Nanobody design against a bacterial NUDIX hydrolase

The target is a bacterial NUDIX hydrolase, and the sequence used here may be one domain of the protein. The nanobody (VHH) is modelled at a site where several strands lie beside a helix, a surface that mixes acidic, aliphatic and aromatic side chains.

Target sequence: MKTRRHTSSGGVIYKAKEDGIQVVLISHYNQRGKLIWCLPKGSVEKGESLQETAIREVREETGVFGRVLEKIGQIQYWFYSKEEETKIFKTVHFYLLEYLRGDEKDHDSEVDEARWVALQEAMGMLTHSSERTIMEKATRYLTAVYGQKIPVPSVKVENILPNDTDNSSTI

Starting nanobody: QVQLAESGGGLVQPGGSLRLSCSASGGISISNPMGWYRQAPGKQRELVASIASLSSIITNYADSVKGRFTISRDNVEKRVYLEMNNLKPEDTAVYYCNALSVSDNYWGQGTQVTVSS

Backbone model:
């Protein structure tokens, strides 16, 4: 069986506003045609650092610009490419980014929607459990930084996340 | 490899003042939150004050120290200060410098503050 490795980088980009902290999630349809909510991320390009990749992919996929604060962590998983007939070992590095500017309506065409969501709702929207772990770390950090200054807004999350065992989030 | 070093603790009378200082070395950047926790005998470690220098300066204070304590940060020297005024016997504790990253908390060795007649 053919195998290869693939490295991606992306991030949790946040903004702090009077009514709480929001992060951007993106949606796309997976290989089975199901709607997936995930963190923005993509392939590392030649000559690009992991941090530069995170900034670029967040900008491309969400339309918003951020600066890297620090690395959150990484996730690793196997996925099968039918086109390549190859089992791929993916590593995705995630950074925490502070929002600087931009508009989520300016996401690229491969993304179905880029949406600012309340920090406390984002974990329930994410399809993949390992990305929820990344979000949990970001949430603990942001809660510690912003402390008692963060109100607890409520945002309805549609149940659009069917059972999906596909861990592909950067193809 | 992250190392935090505290100074400025000691014995002071009620109503007195102290200034704690913490220096950071290793992998801590100026954007990482830093602050002070304290632990009195038989009690849990509690937040006293924290500061983060993001797009704005964000400070947090325990209610018991608001108006009496001030946290500040020198980004050039990578130091965090706690100015403690109008000290009370209940402020007696070991004070720990803290730095926060997404993956971990880093702690200094602690410095004793004793407020006693």
């Amino acid at each position: 069986m053919k195998t290869r490795r693939h490295t991606s980088s992306g991030g949790v980009i946040y903004k702090a506003k009077e009514d709480g902290i929001q992060v951007v999630l993106i949606s796309h349809y997976n290989q089975r045609g199901k709607l997936i909510w995930c963190l923005p991320k993509g392939s590392v390009e030649k000559g690009e650092s992991l941090q530069e990749t995170a900034i670029r992919e967040v900008r491309e996929e969400t339309g918003v610009f951020g600066r890297v604060l620090e690395k959150i962590g990484q996730i690793q998983y196997w996925f099968y490419s039918k086109e390549e007939e190859t089992k791929i070992f993916k590593t995705v590095h995630f950074y925490l980014l502070e929002y600087l500017r931009g508009d989520e309506k300016d996401h690229d065409s491969e993304v179905d929607e880029a949406r600012w969501v309340a920090l406390q709702e984002a974990m329930g929207m994410l399809t993949h459990s390992s990305e929820r772990t990344i979000m949990e770390k970001a949430t603990r950090y942001l809660t510690a930084v912003y402390g008692q200054k963060i109100p607890v807004p409520s945002v309805k999350v549609e149940n659009i996340l069917p059972n999906d065992t596909d861990n592909s989030s950067t193809i | 490899q992250v190392q935090l070093a505290e100074s400025g603790g000691g014995l002071v009378q009620p109503g007195g003042s102290l200034r704690l200082s913490c220096s950071a070395s290793g992998g801590i950047s100026i954007s990482n939150p830093m602050g002070w926790y304290r632990q009195a005998p038989g009690k849990q470690r509690e937040l006293v004050a924290s500061i983060a220098s993001l797009s704005s300066i964000i400070t947090n204070y325990a209610d018991s120290v608001k108006g009496r304590f001030t946290i500040s940060r020198d980004n050039v020297e990578k130091r965090v200060y706690l100015e403690m005024n109008n000290l009370k016997p209940e402020d007696t504790a070991v004070y720990y410098c803290n730095a926060l990253s997404v993956s971990d908390n880093y702690w200094g060795q602690g410095t004793q503050v004793t407020v006693s007649s």

All structures and binding effects here are model predictions, and experiments might show something different. Residues are numbered sequentially along each chain, without an antibody numbering scheme.

On the target, the strands supply R67, L69, E70, I72, L96 and E98, and the helix supplies K137, Y141, A144, V145 and Y146. The starting nanobody meets them with N32 and P33 in CDR1, with L54, S55 and I58 in CDR2, and with L100 and V102 in CDR3. Its framework residue N60 also hydrogen bonds to the backbone of target V145. Every substitution is in the binder, and each candidate is made from the best design so far and compared with it.

Candidate 1. L54D in CDR2 and L100S in CDR3 are made together. Binder L54 packs against target L69 and Y146, while binder L100 rests on target Y141. Predicted binding is much weaker, and the starting design is kept. The variant cannot be placed on the target with confidence, so its contacts are unknown. Replacing hydrophobic side chains with small polar ones probably removes useful packing, and the aspartate would bring a negative charge near target E98, but the loss cannot be assigned to either substitution alone.

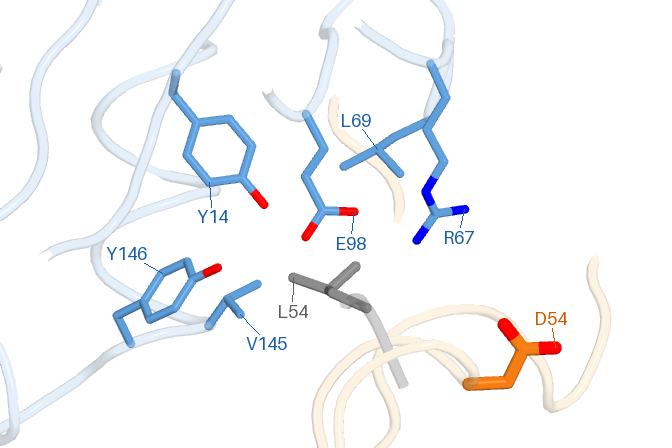
L54D laid onto the earlier design's pose, with the old side chain in gray, the new one in orange, and target residues including L69, E98 and Y146 in blue. Dashes in these pictures mark polar contacts in a single prediction; some don't hold up in repeat predictions, and the text doesn't count them.

Candidate 2. S55T adds a methyl group to a CDR2 serine that has both backbone and side-chain hydrogen bonding with target E98. Predicted binding is essentially unchanged, so serine stays. Threonine bonds to E98 in the same way, and in a shifted pose binder S31 gains a backbone hydrogen bond with target Y141. The hydroxyl common to serine and threonine probably lets either serve here.

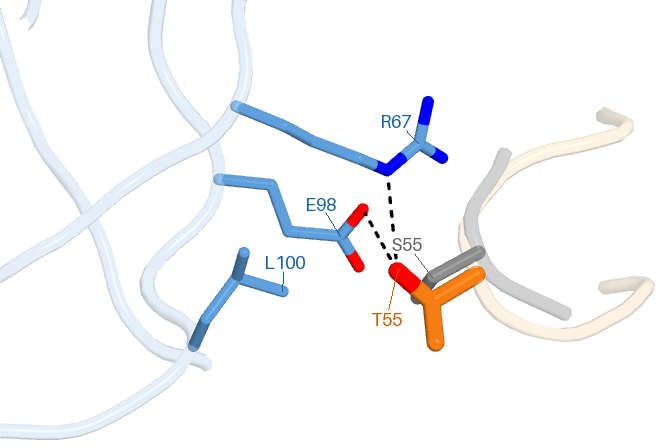
S55T with target R67, E98 and L100, the old binder laid onto the new pose.

Candidate 3. S53K puts a long, positively charged side chain in place of a CDR2 serine that has no consistent contact with the target. The substitution is disfavored by the calculation and is dropped. No reliable pose emerges, so there are no contacts to explain the result. A residue that does not touch the target is not necessarily free to change.

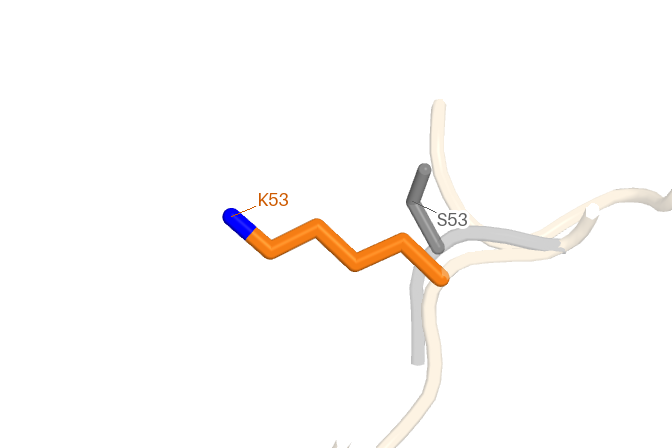
S53K laid onto the earlier design's pose, with no target residue near enough to be drawn.

Candidate 4. N32D turns an amide into a carboxylate in CDR1, where the asparagine hydrogen bonds to target E70. This is predicted to destabilize the complex greatly, and asparagine is retained. The binding geometry of the variant is uncertain, but the chemistry suggests a cause. Aspartate has nearly the same shape as asparagine, yet its charged side chain cannot donate a hydrogen bond and would repel the glutamate.

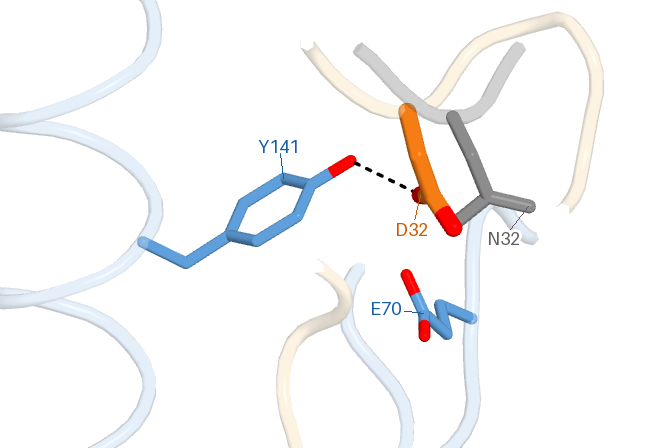
N32D with target E70 and Y141.

Candidate 5. S31T alters a CDR1 serine that only grazes target L69 and Y141. The substitution is predicted to boost binding, and this candidate becomes the best design so far. T31 now packs against target L69. The added methyl group probably fills a small gap beside the leucine, giving hydrophobic contact without sacrificing the hydroxyl.

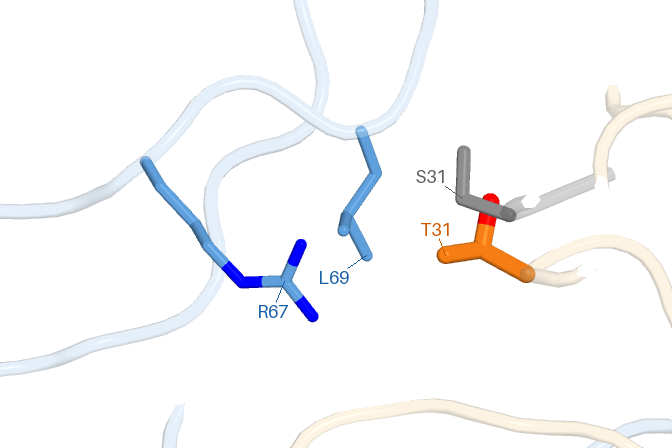
S31T with target R67 and L69.

Candidate 6. I58P places proline in CDR2, where the isoleucine of the T31 design lies against target Y146. The calculation has no clear preference, and isoleucine is kept. Proline makes no lasting target contact, and as the pose shifts, binder N60 loses its hydrogen bond to the backbone of target V145. In exchange, binder Y37 packs against target V152, binder I57 meets target V145, and binder S53 gains a backbone hydrogen bond with target R67. These gains may roughly offset the losses.

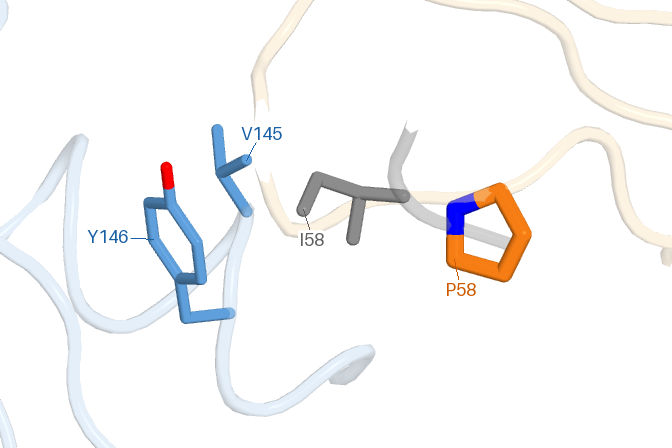
I58P with target V145 and Y146.

Candidate 7. S50V introduces a branched hydrophobic side chain at a CDR2 position that just brushes target A144. Predicted binding is weaker, so the substitution is not carried forward. Valine makes only marginal contact with target A144 and V145, and the nanobody shifts. Binder N60 moves its hydrogen bond from the backbone of target V145 to that of A144, binder L54 gains a backbone hydrogen bond with target R67, and binder S101 bonds to target E70. Valine may disturb the fit along the helix while adding little packing of its own, a cost that the new bonds apparently do not repay.

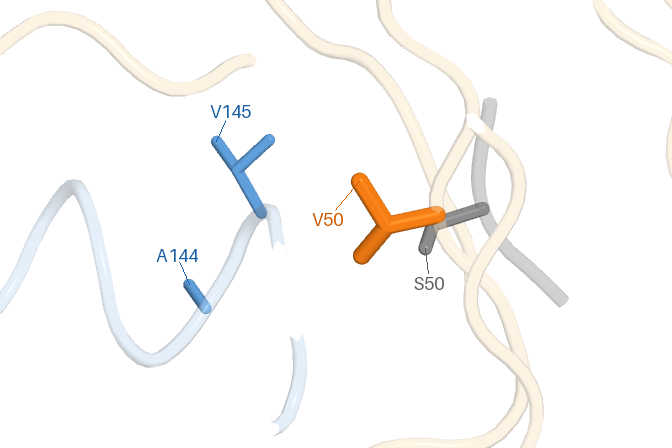
S50V with target A144 and V145.

Candidate 8. S50N gives the same serine, at the edge of contact with target A144, a polar amide side chain. Predicted binding stays about level, and serine remains. Asparagine also touches A144 only lightly. The position seems to tolerate a modest polar residue that leaves the pose alone, without gaining anything from it.

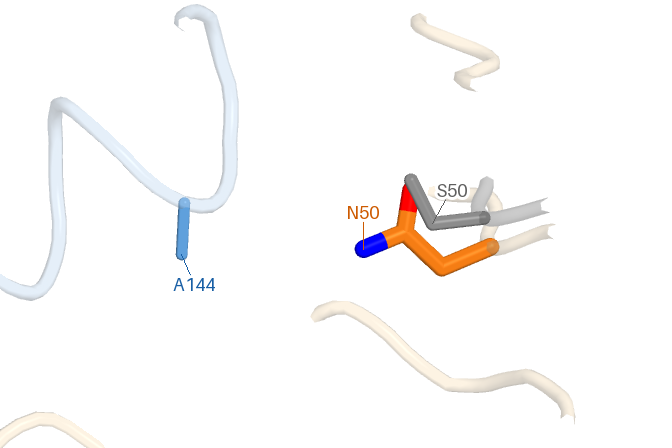
S50N with target A144.

Candidate 9. N32T replaces the CDR1 asparagine, which in the best design so far hydrogen bonds to target Y141 as well as E70. The change is predicted to diminish binding and is discarded. Threonine forms no persistent contact with the target. Although it can form hydrogen bonds, its shorter, branched side chain probably cannot reach the partners that the amide bridges.

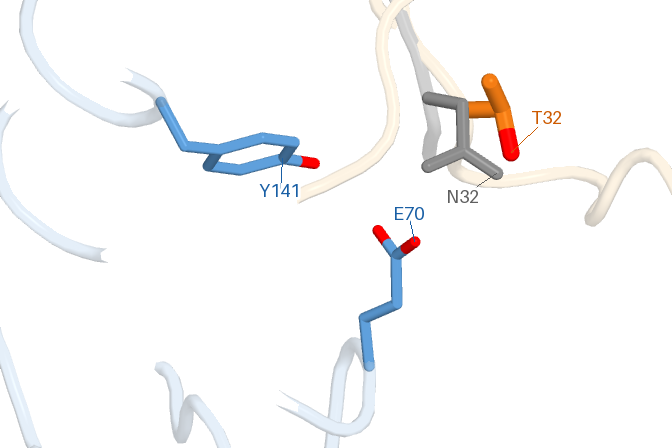
N32T with target E70 and Y141.

Candidate 10. L100Q exchanges the CDR3 leucine that rests on target Y141 for glutamine. The calculation disfavors this candidate, and leucine stays. Glutamine only skims target Y141 and A144, although binder P33 gains packing against A144. The likely cost is that the new side chain gives up the leucine's packing without establishing a firm contact of its own.

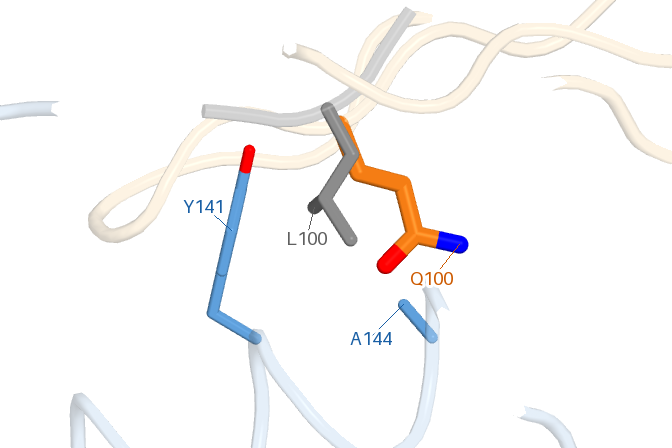
L100Q with target Y141 and A144.

Candidate 11. N32F and S50W bring aromatic rings into CDR1 and CDR2. Binder N32 hydrogen bonds to target E70 and Y141, and binder S50 has only slight contact with target A144. The pair is predicted to destabilize the complex, and neither is kept. F32 lies against target E70 without the hydrogen bonds, while W50 reaches target I150. The pose moves, and binder N60 trades its bond to the backbone of target V145 for packing against Q148. The new packing plausibly fails to make up for the lost polar contacts, though the share of each substitution is unknown.

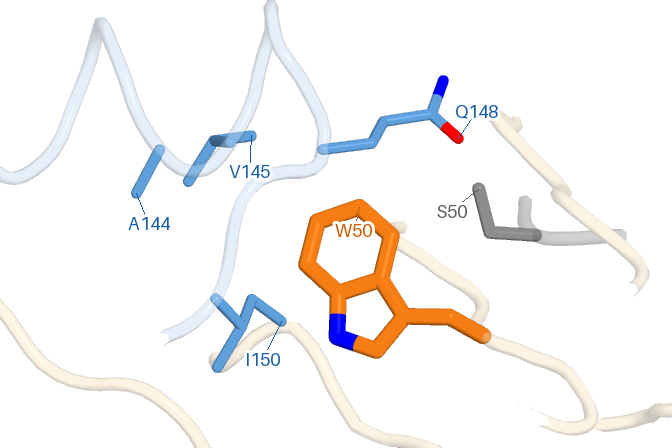
S50W with target A144, V145, Q148 and I150.

Candidate 12. S55G removes the side chain of the CDR2 serine that hydrogen bonds to target E98. Predicted binding is far weaker, and the T31 design stands. Glycine loses the bonding to E98, including the backbone interaction, and is left with faint contact to target R67. Binder A52 and L54 gain packing against target V145, but binder V102 loses its backbone hydrogen bond with target E70. The hydroxyl probably anchors CDR2 on E98, and the flexibility of glycine may loosen the loop further.

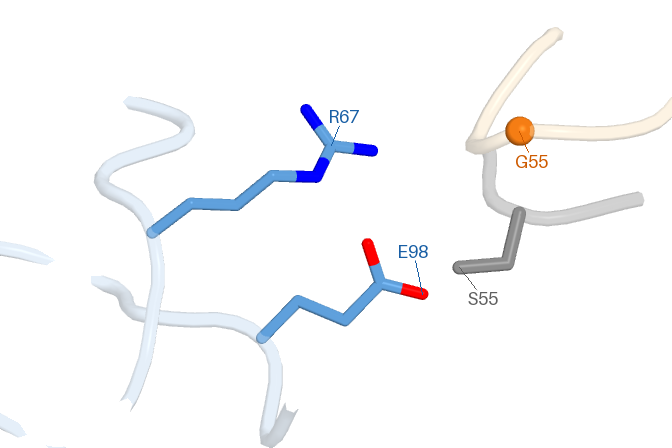
S55G with target R67 and E98.

Candidate 13. V102I lengthens a CDR3 side chain by one carbon. The valine packs against target E70, I72, K137 and Y141 and has a backbone hydrogen bond with E70. The substitution is predicted to stabilize the complex, and it joins T31 in the best design so far. In a shifted pose, isoleucine keeps the hydrogen bond and the packing with E70, I72 and Y141, and contacts target L96 in place of K137. It probably fills the hydrophobic space between the strands and the helix more completely.

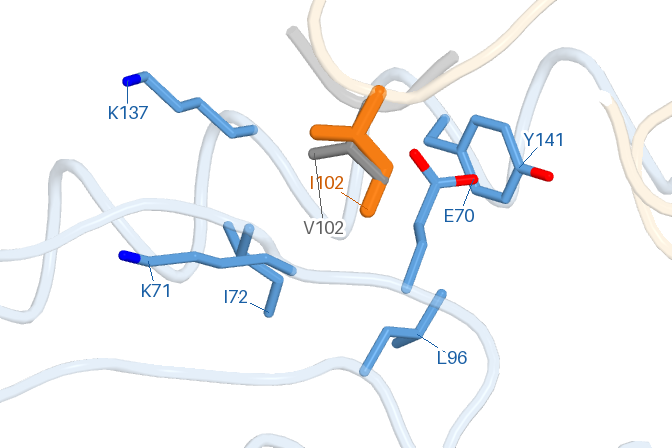
V102I with target E70, K71, I72, L96, K137 and Y141.

Candidate 14. S55G is now made in the design carrying T31 and I102, where the serine still hydrogen bonds to target E98. It is strongly disfavored by the calculation, and serine is retained. Glycine again loses E98 and hardly reaches target R67. As the pose changes, binder L54 leaves target Y146 for Y141 and V145, and binder A52 also meets V145. In CDR1, T31 loses its packing with target L69 and N32 its bond to target Y141. A large penalty in both backgrounds suggests that the link to E98 helps position the nanobody well beyond CDR2.

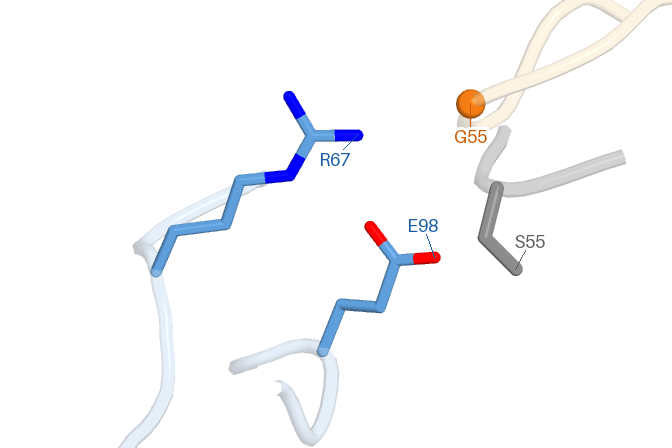
S55G with target R67 and E98.

Candidate 15. L54A trims the CDR2 leucine that sits against target L69 and Y146 down to a methyl group. This is predicted to diminish binding sharply, so leucine is kept. Alanine retains only a glancing contact with L69. The nanobody shifts, bringing binder A52 against target V145 and binder I102 against target K137, while binder T31 loses target L69 and binder N32 loses its bond to target Y141. Since alanine is also nonpolar, the leucine's bulk appears to matter, both for covering this patch and for keeping CDR1 in place.

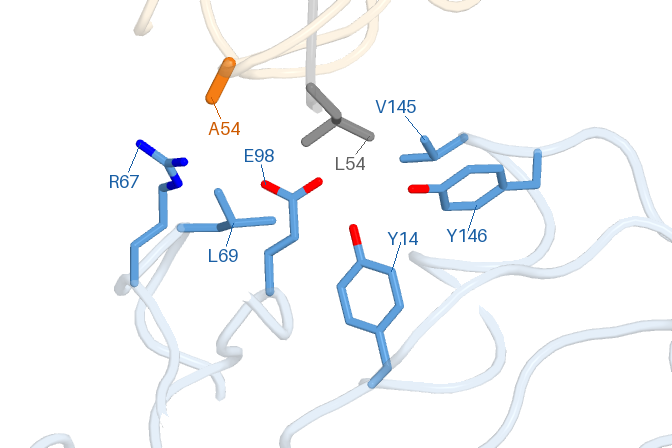
L54A with target residues including L69, E98, V145 and Y146.

Candidate 16. L100R and S101T change neighboring residues in CDR3. Binder L100 packs against target Y141, while binder S101 lightly touches target E70 and Y141. Predicted binding is stronger, and both substitutions are carried forward. R100 packs against target A144 instead of Y141, and T101 stays as peripheral as the serine was. The long aliphatic stem of arginine may supply packing that glutamine did not, and threonine may steady the loop. No salt bridge appears, and neither substitution is tested alone, so the gain belongs to the pair.

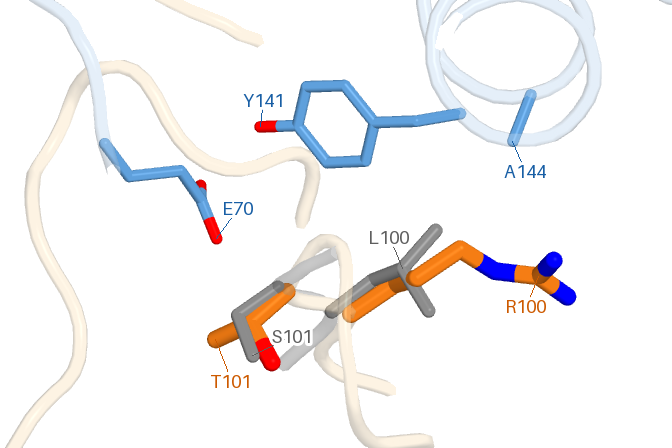
L100R and S101T with target E70, Y141 and A144.

The best design overall is candidate 16, which carries S31T, L100R, S101T and V102I. Its predicted binding is much stronger than that of the starting nanobody, and its interface is modelled with confidence.

Final nanobody: QVQLAESGGGLVQPGGSLRLSCSASGGISITNPMGWYRQAPGKQRELVASIASLSSIITNYADSVKGRFTISRDNVEKRVYLEMNNLKPEDTAVYYCNARTISDNYWGQGTQVTVSS

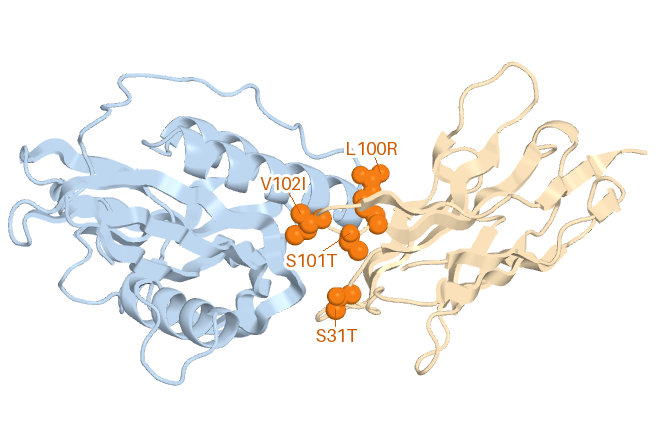
The whole final complex, with the target in pale blue, the binder in pale orange, and the side chains that differ from the start as orange spheres.

Against this target, the predictions favor closely fitted hydrophobic packing together with neutral hydrogen-bond donors facing the glutamates. Binder position 32 is best served by asparagine, which bridges target E70 and Y141, and position 55 by a serine or threonine hydroxyl for target E98. Position 54 calls for the bulk of leucine against target L69 and Y146. Small additions of carbon are favored where they reach a target leucine, as threonine at 31 does with L69 and isoleucine at 102 does with L96.

Along the target helix, binder P33 packs against Y141 and V145, binder I58 meets Y146, and binder N60 bonds to the V145 backbone, although other contacts seem able to stand in for those of I58 and N60. Arginine at binder position 100, lying against target A144, is favored in combination with threonine at 101, and position 50 does best with a small polar residue. The predictions argue most strongly against an acid at 32, glycine at 55 and a shortened side chain at 54. They also disfavor threonine at 32, valine at 50, lysine at 53, glutamine at 100, and aromatic rings placed together at 32 and 50.